Client: The target is an ArnR1-like winged helix-turn-helix domain-containing protein from Methanomicrobiales: MSGRRTAFEIYWEILVFCRTPQSFTAIINRCDLNSKTGQEYLRFLVEKGYIVEVAEGDRIRYVATERAGEYTALFSSLYRKLFDAPPRFKL

The starting binder is a nanobody: QVQLVESGGGLVQPGGRLRLSCAASGFTSSILLMQWYRQSPGTERELVAAILVSVGITDYGDSVKGRFTISRDNAKTTVYLEMNSLKPEDTATYYCSALDEDGQYWGRGTQVTVSS

Modelled complex:
Amino acid sequence: MSGRRTAFEIYWEILVFCRTPQSFTAIINRCDLNSKTGQEYLRFLVEKGYIVEVAEGDRIRYVATERAGEYTALFSSLYRKLFDAPPRFKL
Amino acid sequence: QVQLVESGGGLVQPGGRLRLSCAASGFTSSILLMQWYRQSPGTERELVAAILVSVGITDYGDSVKGRFTISRDNAKTTVYLEMNSLKPEDTATYYCSALDEDGQYWGRGTQVTVSS
């Protein structure tokens, strides 16, 4: 075990946090990411249709889609098989 | 009988390229996760790359990110590791691993040596 979060865990954390609308800054702070890494993960999630960008006035918010549930269910099942425990937020 | 057979290892110069293959056979349930690990003598195995098969999400070890790419052949249940810009510290035995509903399985490994 490497001791760092895998990309799978980071995607899970972002999608769980974004079940309600969240700013980019909130996401990187909540998920302990730098701006470059956060942009890369969010770009991927938007491309896959797991997150959508929503306008709230002059600001952009990120919201997990219904399709994101497919990923979070898959990851929870996998995590339980690997660690015999449900996944938890690091923070 | 479940088997994972790695191939494609060898001796290569620094800056060179290799492509590893892992042929999976005998699985009766869907493979959920496929991984490449590596190990040098006197160290613990370390994750190199992983792919969640159904969704195509990948993960990489920090030391190989940007240089290595994991992929899967949908037609043949073969996983590949494309290794570029190889360095002496990449020298190791590389192991394929797969996780299905029943458990985790390992190949025998293939040797990669990066040396002048």
């Amino acid at each position: 075990m490497s001791g760092r979060r895998t990309a799978f865990e980071i995607y899970w954390e972002i999608l769980v946090f974004c079940r309600t609308p969240q700013s980019f800054t909130a996401i990187i702070n909540r998920c302990d990411l730098n701006s470059k890494t956060g942009q890369e993960y969010l770009r991927f999630l938007v491309e896959k249709g797991y997150i959508v960008e929503v306008a709230e006035g002059d600001r952009i918010r990120y919201v997990a889609t219904e399709r994101a549930g497919e990923y979070t269910a898959l990851f929870s099942s996998l995590y339980r098989k690997l660690f015999d425990a449900p996944p938890r937020f690091k923070l | 009988q479940v088997q994972l057979v790695e191939s494609g290892g060898g001796l290569v110069q620094p800056g060179g390229r290799l492509r590893l293959s892992c042929a999976a056979s005998g699985f009766t349930s869907s493979i959920l996760l496929m991984q490449w690990y590596r190990q040098s003598p006197g160290t613990e195995r370390e994750l190199v790359a992983a792919i969640l098969v159904s969704v195509g999400i990948t993960d990489y070890g920090d030391s190989v990110k940007g240089r290595f790419t994991i992929s899967r052949d949908n037609a043949k249940t073969t996983v590949y590791l494309e290794m570029n810009s190889l360095k002496p510290e990449d020298t190791a035995t590389y192991y394929c691993s797969a996780l299905d509903e029943d458990g985790q399985y390992w190949g025998r490994g293939t040797q990669v040596t990066v040396s002048s």

Where do they meet?

Consultant: Mostly on the target's helices, where the nanobody's CDR loops cover a hydrophobic patch that includes F8, Y11, F44, Y71, L74, L78 and L82. Target R4 and K81 add salt bridges. Numbering runs sequentially along each chain, not by an antibody scheme. Every structure and outcome here is computed, with nothing measured in a lab.

Client: What does the substitution L99P do in the binder's CDR3? The leucine rests on target L78 and L82.

Consultant: Computed binding goes down sharply, and no reliable pose emerges. Proline probably both gives up the leucine's hydrophobic reach and constrains the loop backbone.

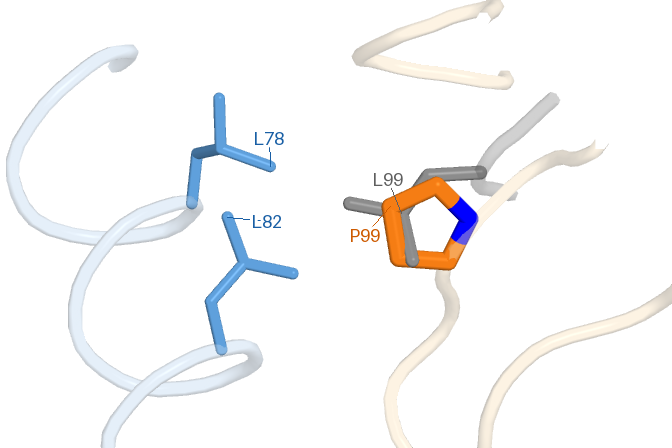
L99P beside target L78 and L82, with the old side chain gray, the new one orange and target residues blue. Here and below, any dashes link polar atoms that lie close in one sampled model; the description keeps to bonds found in a majority of the models.

Client: And D59G, in CDR2? The aspartate forms a salt bridge with target R4, lies against T6, A7 and F8, and hydrogen-bonds to the A7 backbone.

Consultant: This mutant is predicted to bind far worse, and cannot be placed with confidence. Glycine has neither charge nor a side chain, so a polar anchor is likely lost.

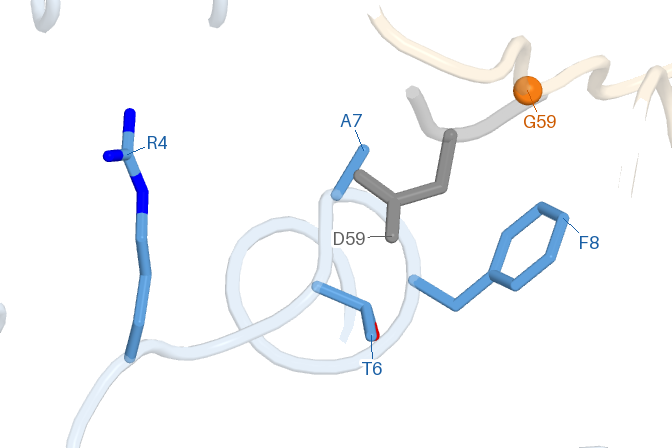
D59G with target R4, T6, A7 and F8.

Client: What about D100N, where CDR3 only grazes target K81?

Consultant: Computed binding is essentially unchanged, so the starting design remains the running best. Asparagine grazes the same lysine, while binder K65 comes near the like-charged target R4. The negative charge at position 100 seems to contribute little.

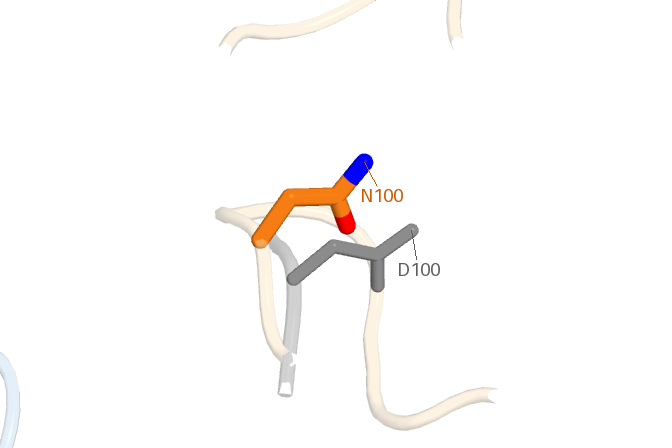
D100N, with no target residue near enough to be drawn.

Client: Binder V55, in CDR2, touches target L74, and its backbone hydrogen-bonds to target K48. How does V55G fare?

Consultant: It underperforms badly in silico, leaving no dependable pose. Glycine could still make a backbone hydrogen bond, so lost packing or a floppier loop is the likelier cause.

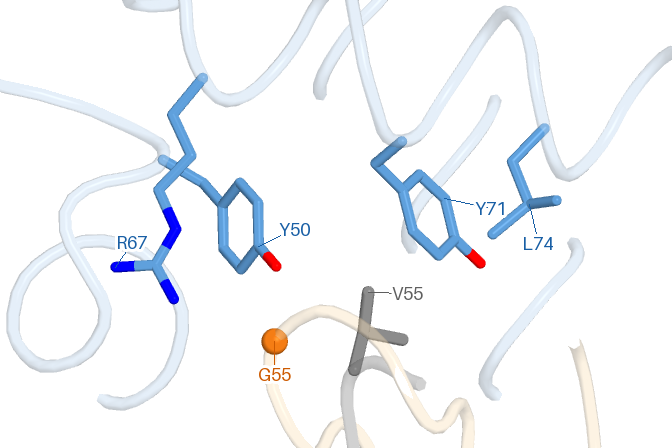
V55G with target Y50, R67, Y71 and L74.

Client: In CDR1, L33 sits against target F8 and L78. What happens with L33A?

Consultant: The modelled interaction gets much weaker, and the binder's placement becomes uncertain. Alanine is probably too short to span those hydrophobic side chains.

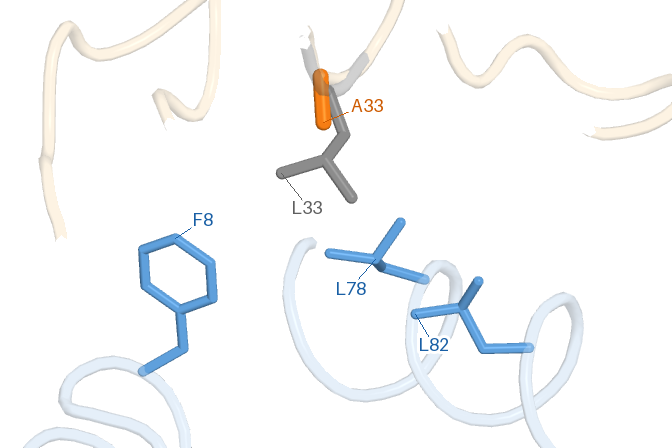
L33A laid onto the earlier design's pose, with target F8, L78 and L82.

Client: And L52I? That CDR2 leucine contacts target F8, Y71 and L78.

Consultant: It is predicted to improve binding and becomes the running best. Isoleucine keeps target F8 and L78 and trades Y71 for L74. Elsewhere, binder I57 gains target Y50, binder L99 leaves target L78, and binder E101 loses its backbone hydrogen bond to target K81. Branching nearer the backbone may seat the loop better at the same side-chain volume.

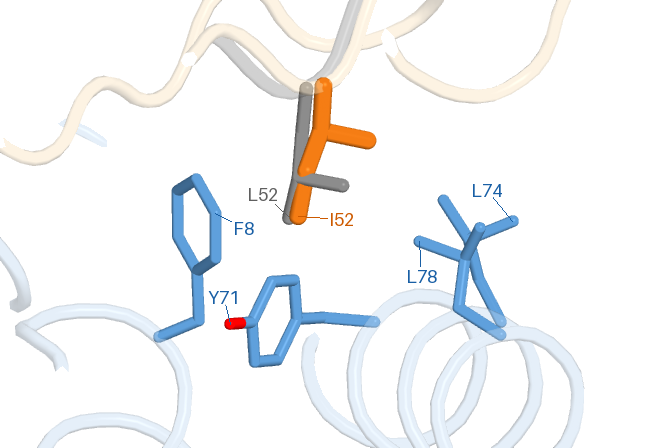
L52I with target F8, Y71, L74 and L78.

Client: What does T58F do? The CDR2 threonine just brushes target A7 and F8.

Consultant: Computed binding goes down, so threonine stays. The phenylalanine does reach target F44, so the contacts don't explain the loss. An added contact need not be a gain.

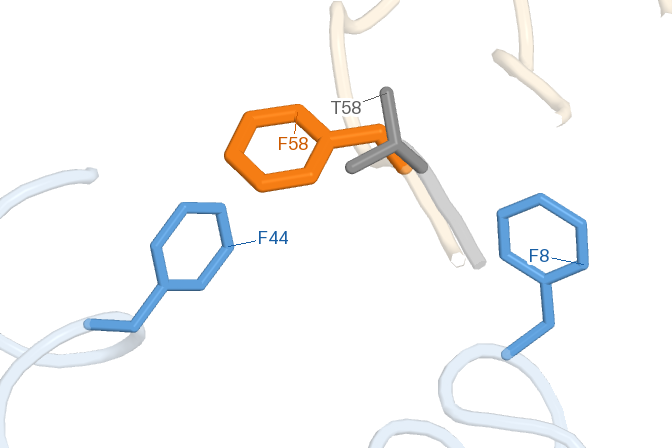
T58F with target F8 and F44.

Client: How about A50G, at a CDR2 alanine that presses against target F8?

Consultant: This mutant outperforms the running best by a wide margin in silico, and A50G is carried forward with L52I. Glycine makes only faint contact with target F8. Removing the methyl group may give that ring room to settle against the binder.

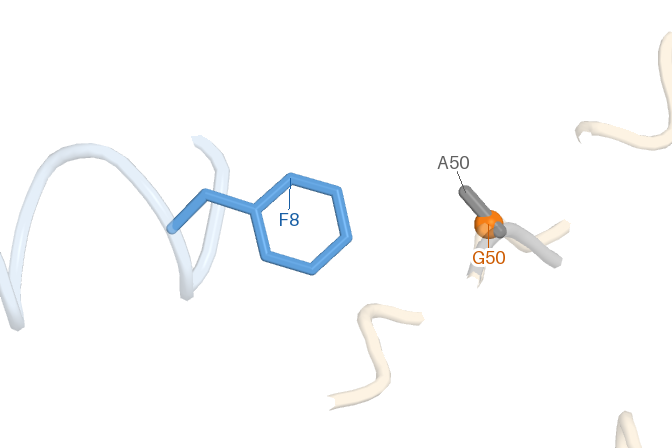
A50G with target F8.

Client: What about L33F, replacing the CDR1 leucine that meets target F8 and L78?

Consultant: It is predicted to impair binding severely. The ring keeps both partners and adds target L82, but binder L32, V55 and I57 lose their contacts with target K81, L74 and Y50, respectively. The extra bulk plausibly pushes other parts of the interface apart.

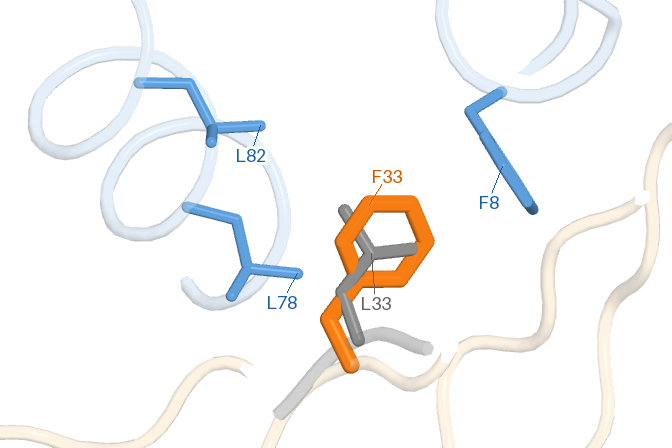
L33F with target F8, L78 and L82.

Client: Binder I52 now touches target F8, Y71, L74 and L78. What does the reversal I52L do?

Consultant: Computed binding falls steeply, so isoleucine stays. Leucine holds only target F8 and Y71, although the backbone of binder Y60 gains a hydrogen bond to target R4. Isoleucine is thus favored with either alanine or glycine at position 50, which suggests that its shape matters.

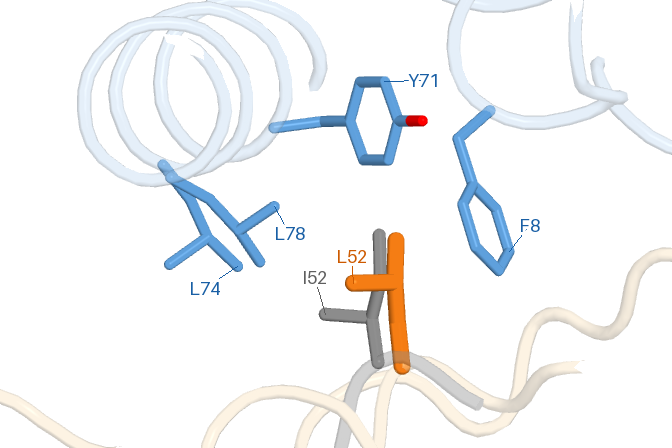
I52L with target F8, Y71, L74 and L78.

Client: And T58F with G50 in the binder? The threonine still only skims target A7 and F8.

Consultant: This time the modelled interaction holds about level, and the substitution is not kept. Phenylalanine skims the same residues without settling on target F44. The effect of a substitution can evidently depend on the surrounding design.

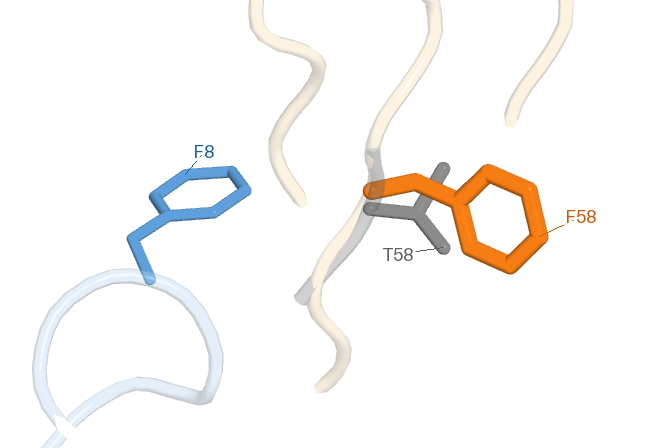
T58F with target F8.

Client: What comes of L33I, at the CDR1 leucine lying on target F8 and L78?

Consultant: The mutant is predicted to bind much worse, with no trustworthy pose. Since alanine, phenylalanine and isoleucine all do poorly, this position seems to need leucine's shape as well as its size. The swap favored at position 52 does not transfer.

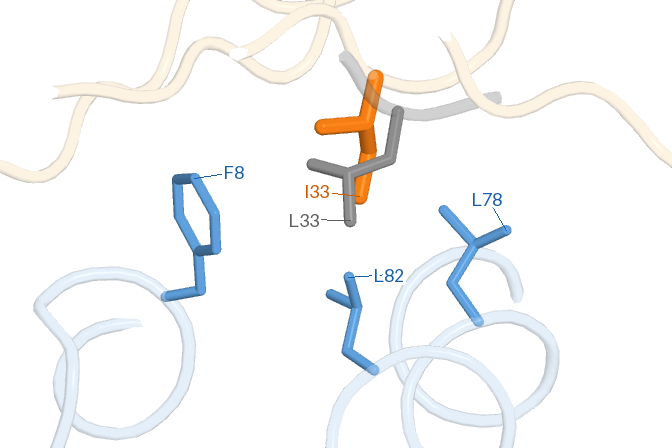
L33I with target F8, L78 and L82.

Client: In CDR2, I57 lies among target F8, Y11, F44, Y50 and Y71. How does I57W do?

Consultant: The modelled interaction gets stronger, and I57W joins the running best. Tryptophan leaves target F8, keeps the other aromatics and reaches L45. Binder L33 also loses target F8, and binder I52 and V55 lose target L74. The broad indole ring probably fills this aromatic pocket well enough to outweigh those losses.

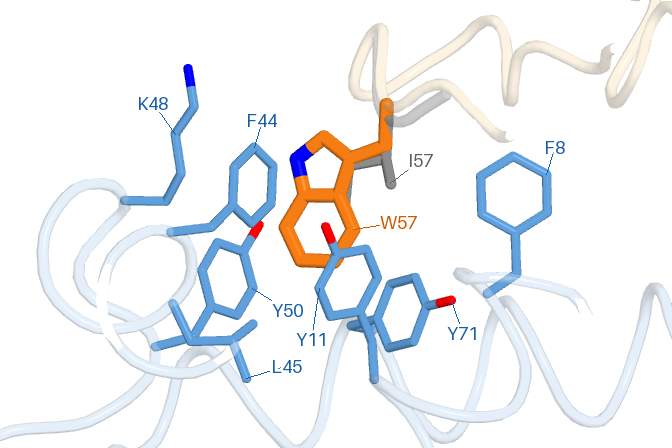
I57W with target F8, Y11, F44, L45, Y50 and Y71.

Client: And L32M? That CDR1 leucine leans on target L78 and K81.

Consultant: Computed binding is about the same, and leucine is retained. Methionine touches the same residues, so either hydrophobic chain appears to serve.

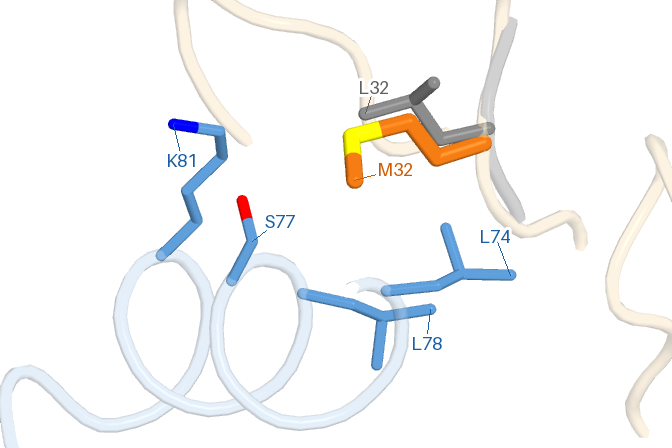
L32M with target L74, S77, L78 and K81.

Client: What about T58P, at the CDR2 threonine in glancing contact with target A7 and F8?

Consultant: It underperforms the running best in silico. Proline makes the same light contacts, so they offer no explanation. Its rigid ring and missing backbone NH may disturb the stretch between binder W57 and D59.

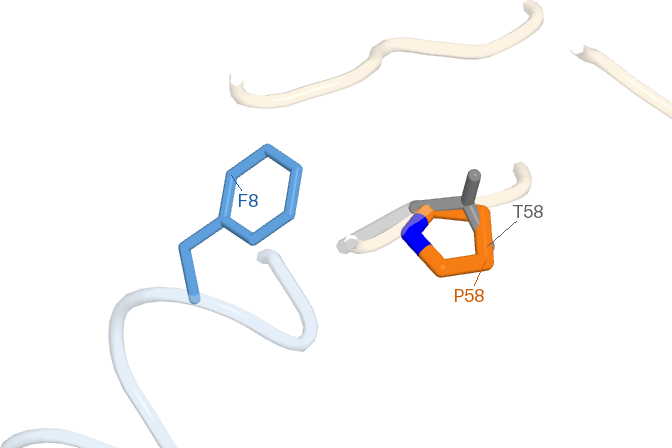
T58P with target F8.

Client: How does W57R fare? The CDR2 tryptophan contacts target Y11, F44, L45, Y50 and Y71.

Consultant: It is predicted to impair binding greatly, and no convincing pose remains. Arginine is also large, but it would probably bury a charge in a mostly hydrophobic pocket.

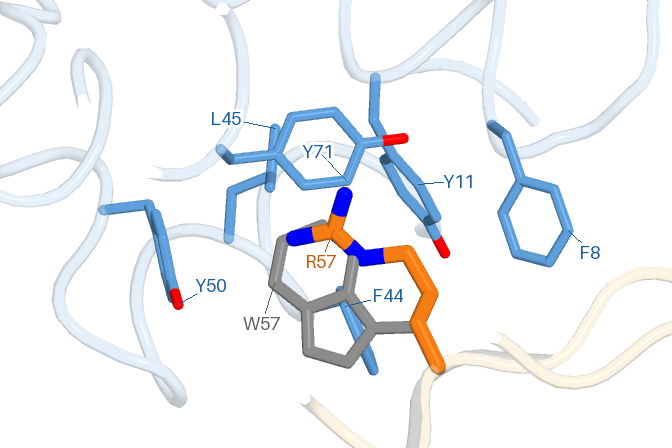
W57R laid onto the earlier design's pose, with target F8, Y11, F44, L45, Y50 and Y71.

Client: Which design comes out best overall?

Consultant: A50G+L52I+I57W, which has a confidently modelled interface and is predicted to bind far better than the start. Its sequence is: QVQLVESGGGLVQPGGRLRLSCAASGFTSSILLMQWYRQSPGTERELVAGIIVSVGWTDYGDSVKGRFTISRDNAKTTVYLEMNSLKPEDTATYYCSALDEDGQYWGRGTQVTVSS

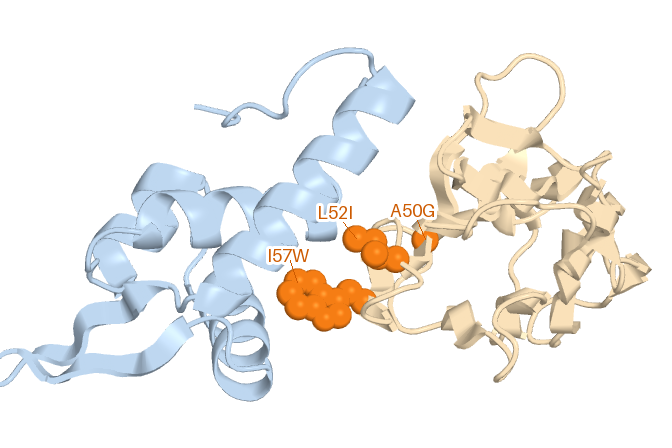
The whole final complex, with the target pale blue, the binder pale orange and the side chains that differ from the start as orange spheres.

Client: So what does this target want from a binder?

Consultant: The predictions favor a closely fitted hydrophobic core built on CDR2. That means tryptophan at binder position 57 for the pocket of target Y11, F44, L45, Y50 and Y71, isoleucine at 52 against target F8, Y71 and L78, and glycine at 50, probably to leave room for target F8. Binder L32 and L99 cover the target helix around L78 and K81, with methionine tolerated at 32.

Around that core, they favor keeping binder D59, which hydrogen-bonds to the backbone of target A7. Binder D62 and E101 form modelled salt bridges with target R4 and K81, respectively, though no mutant tests them. Binder L33 and V55 also look worth keeping, although their substitutions all precede I57W and neither is a main contact afterward.

On the binder, the predictions argue against proline at 58 or 99, glycine at 55 or 59, arginine at 57, and a smaller, larger or differently branched side chain at 33. Phenylalanine at 58 and asparagine at 100 bring no computed gain.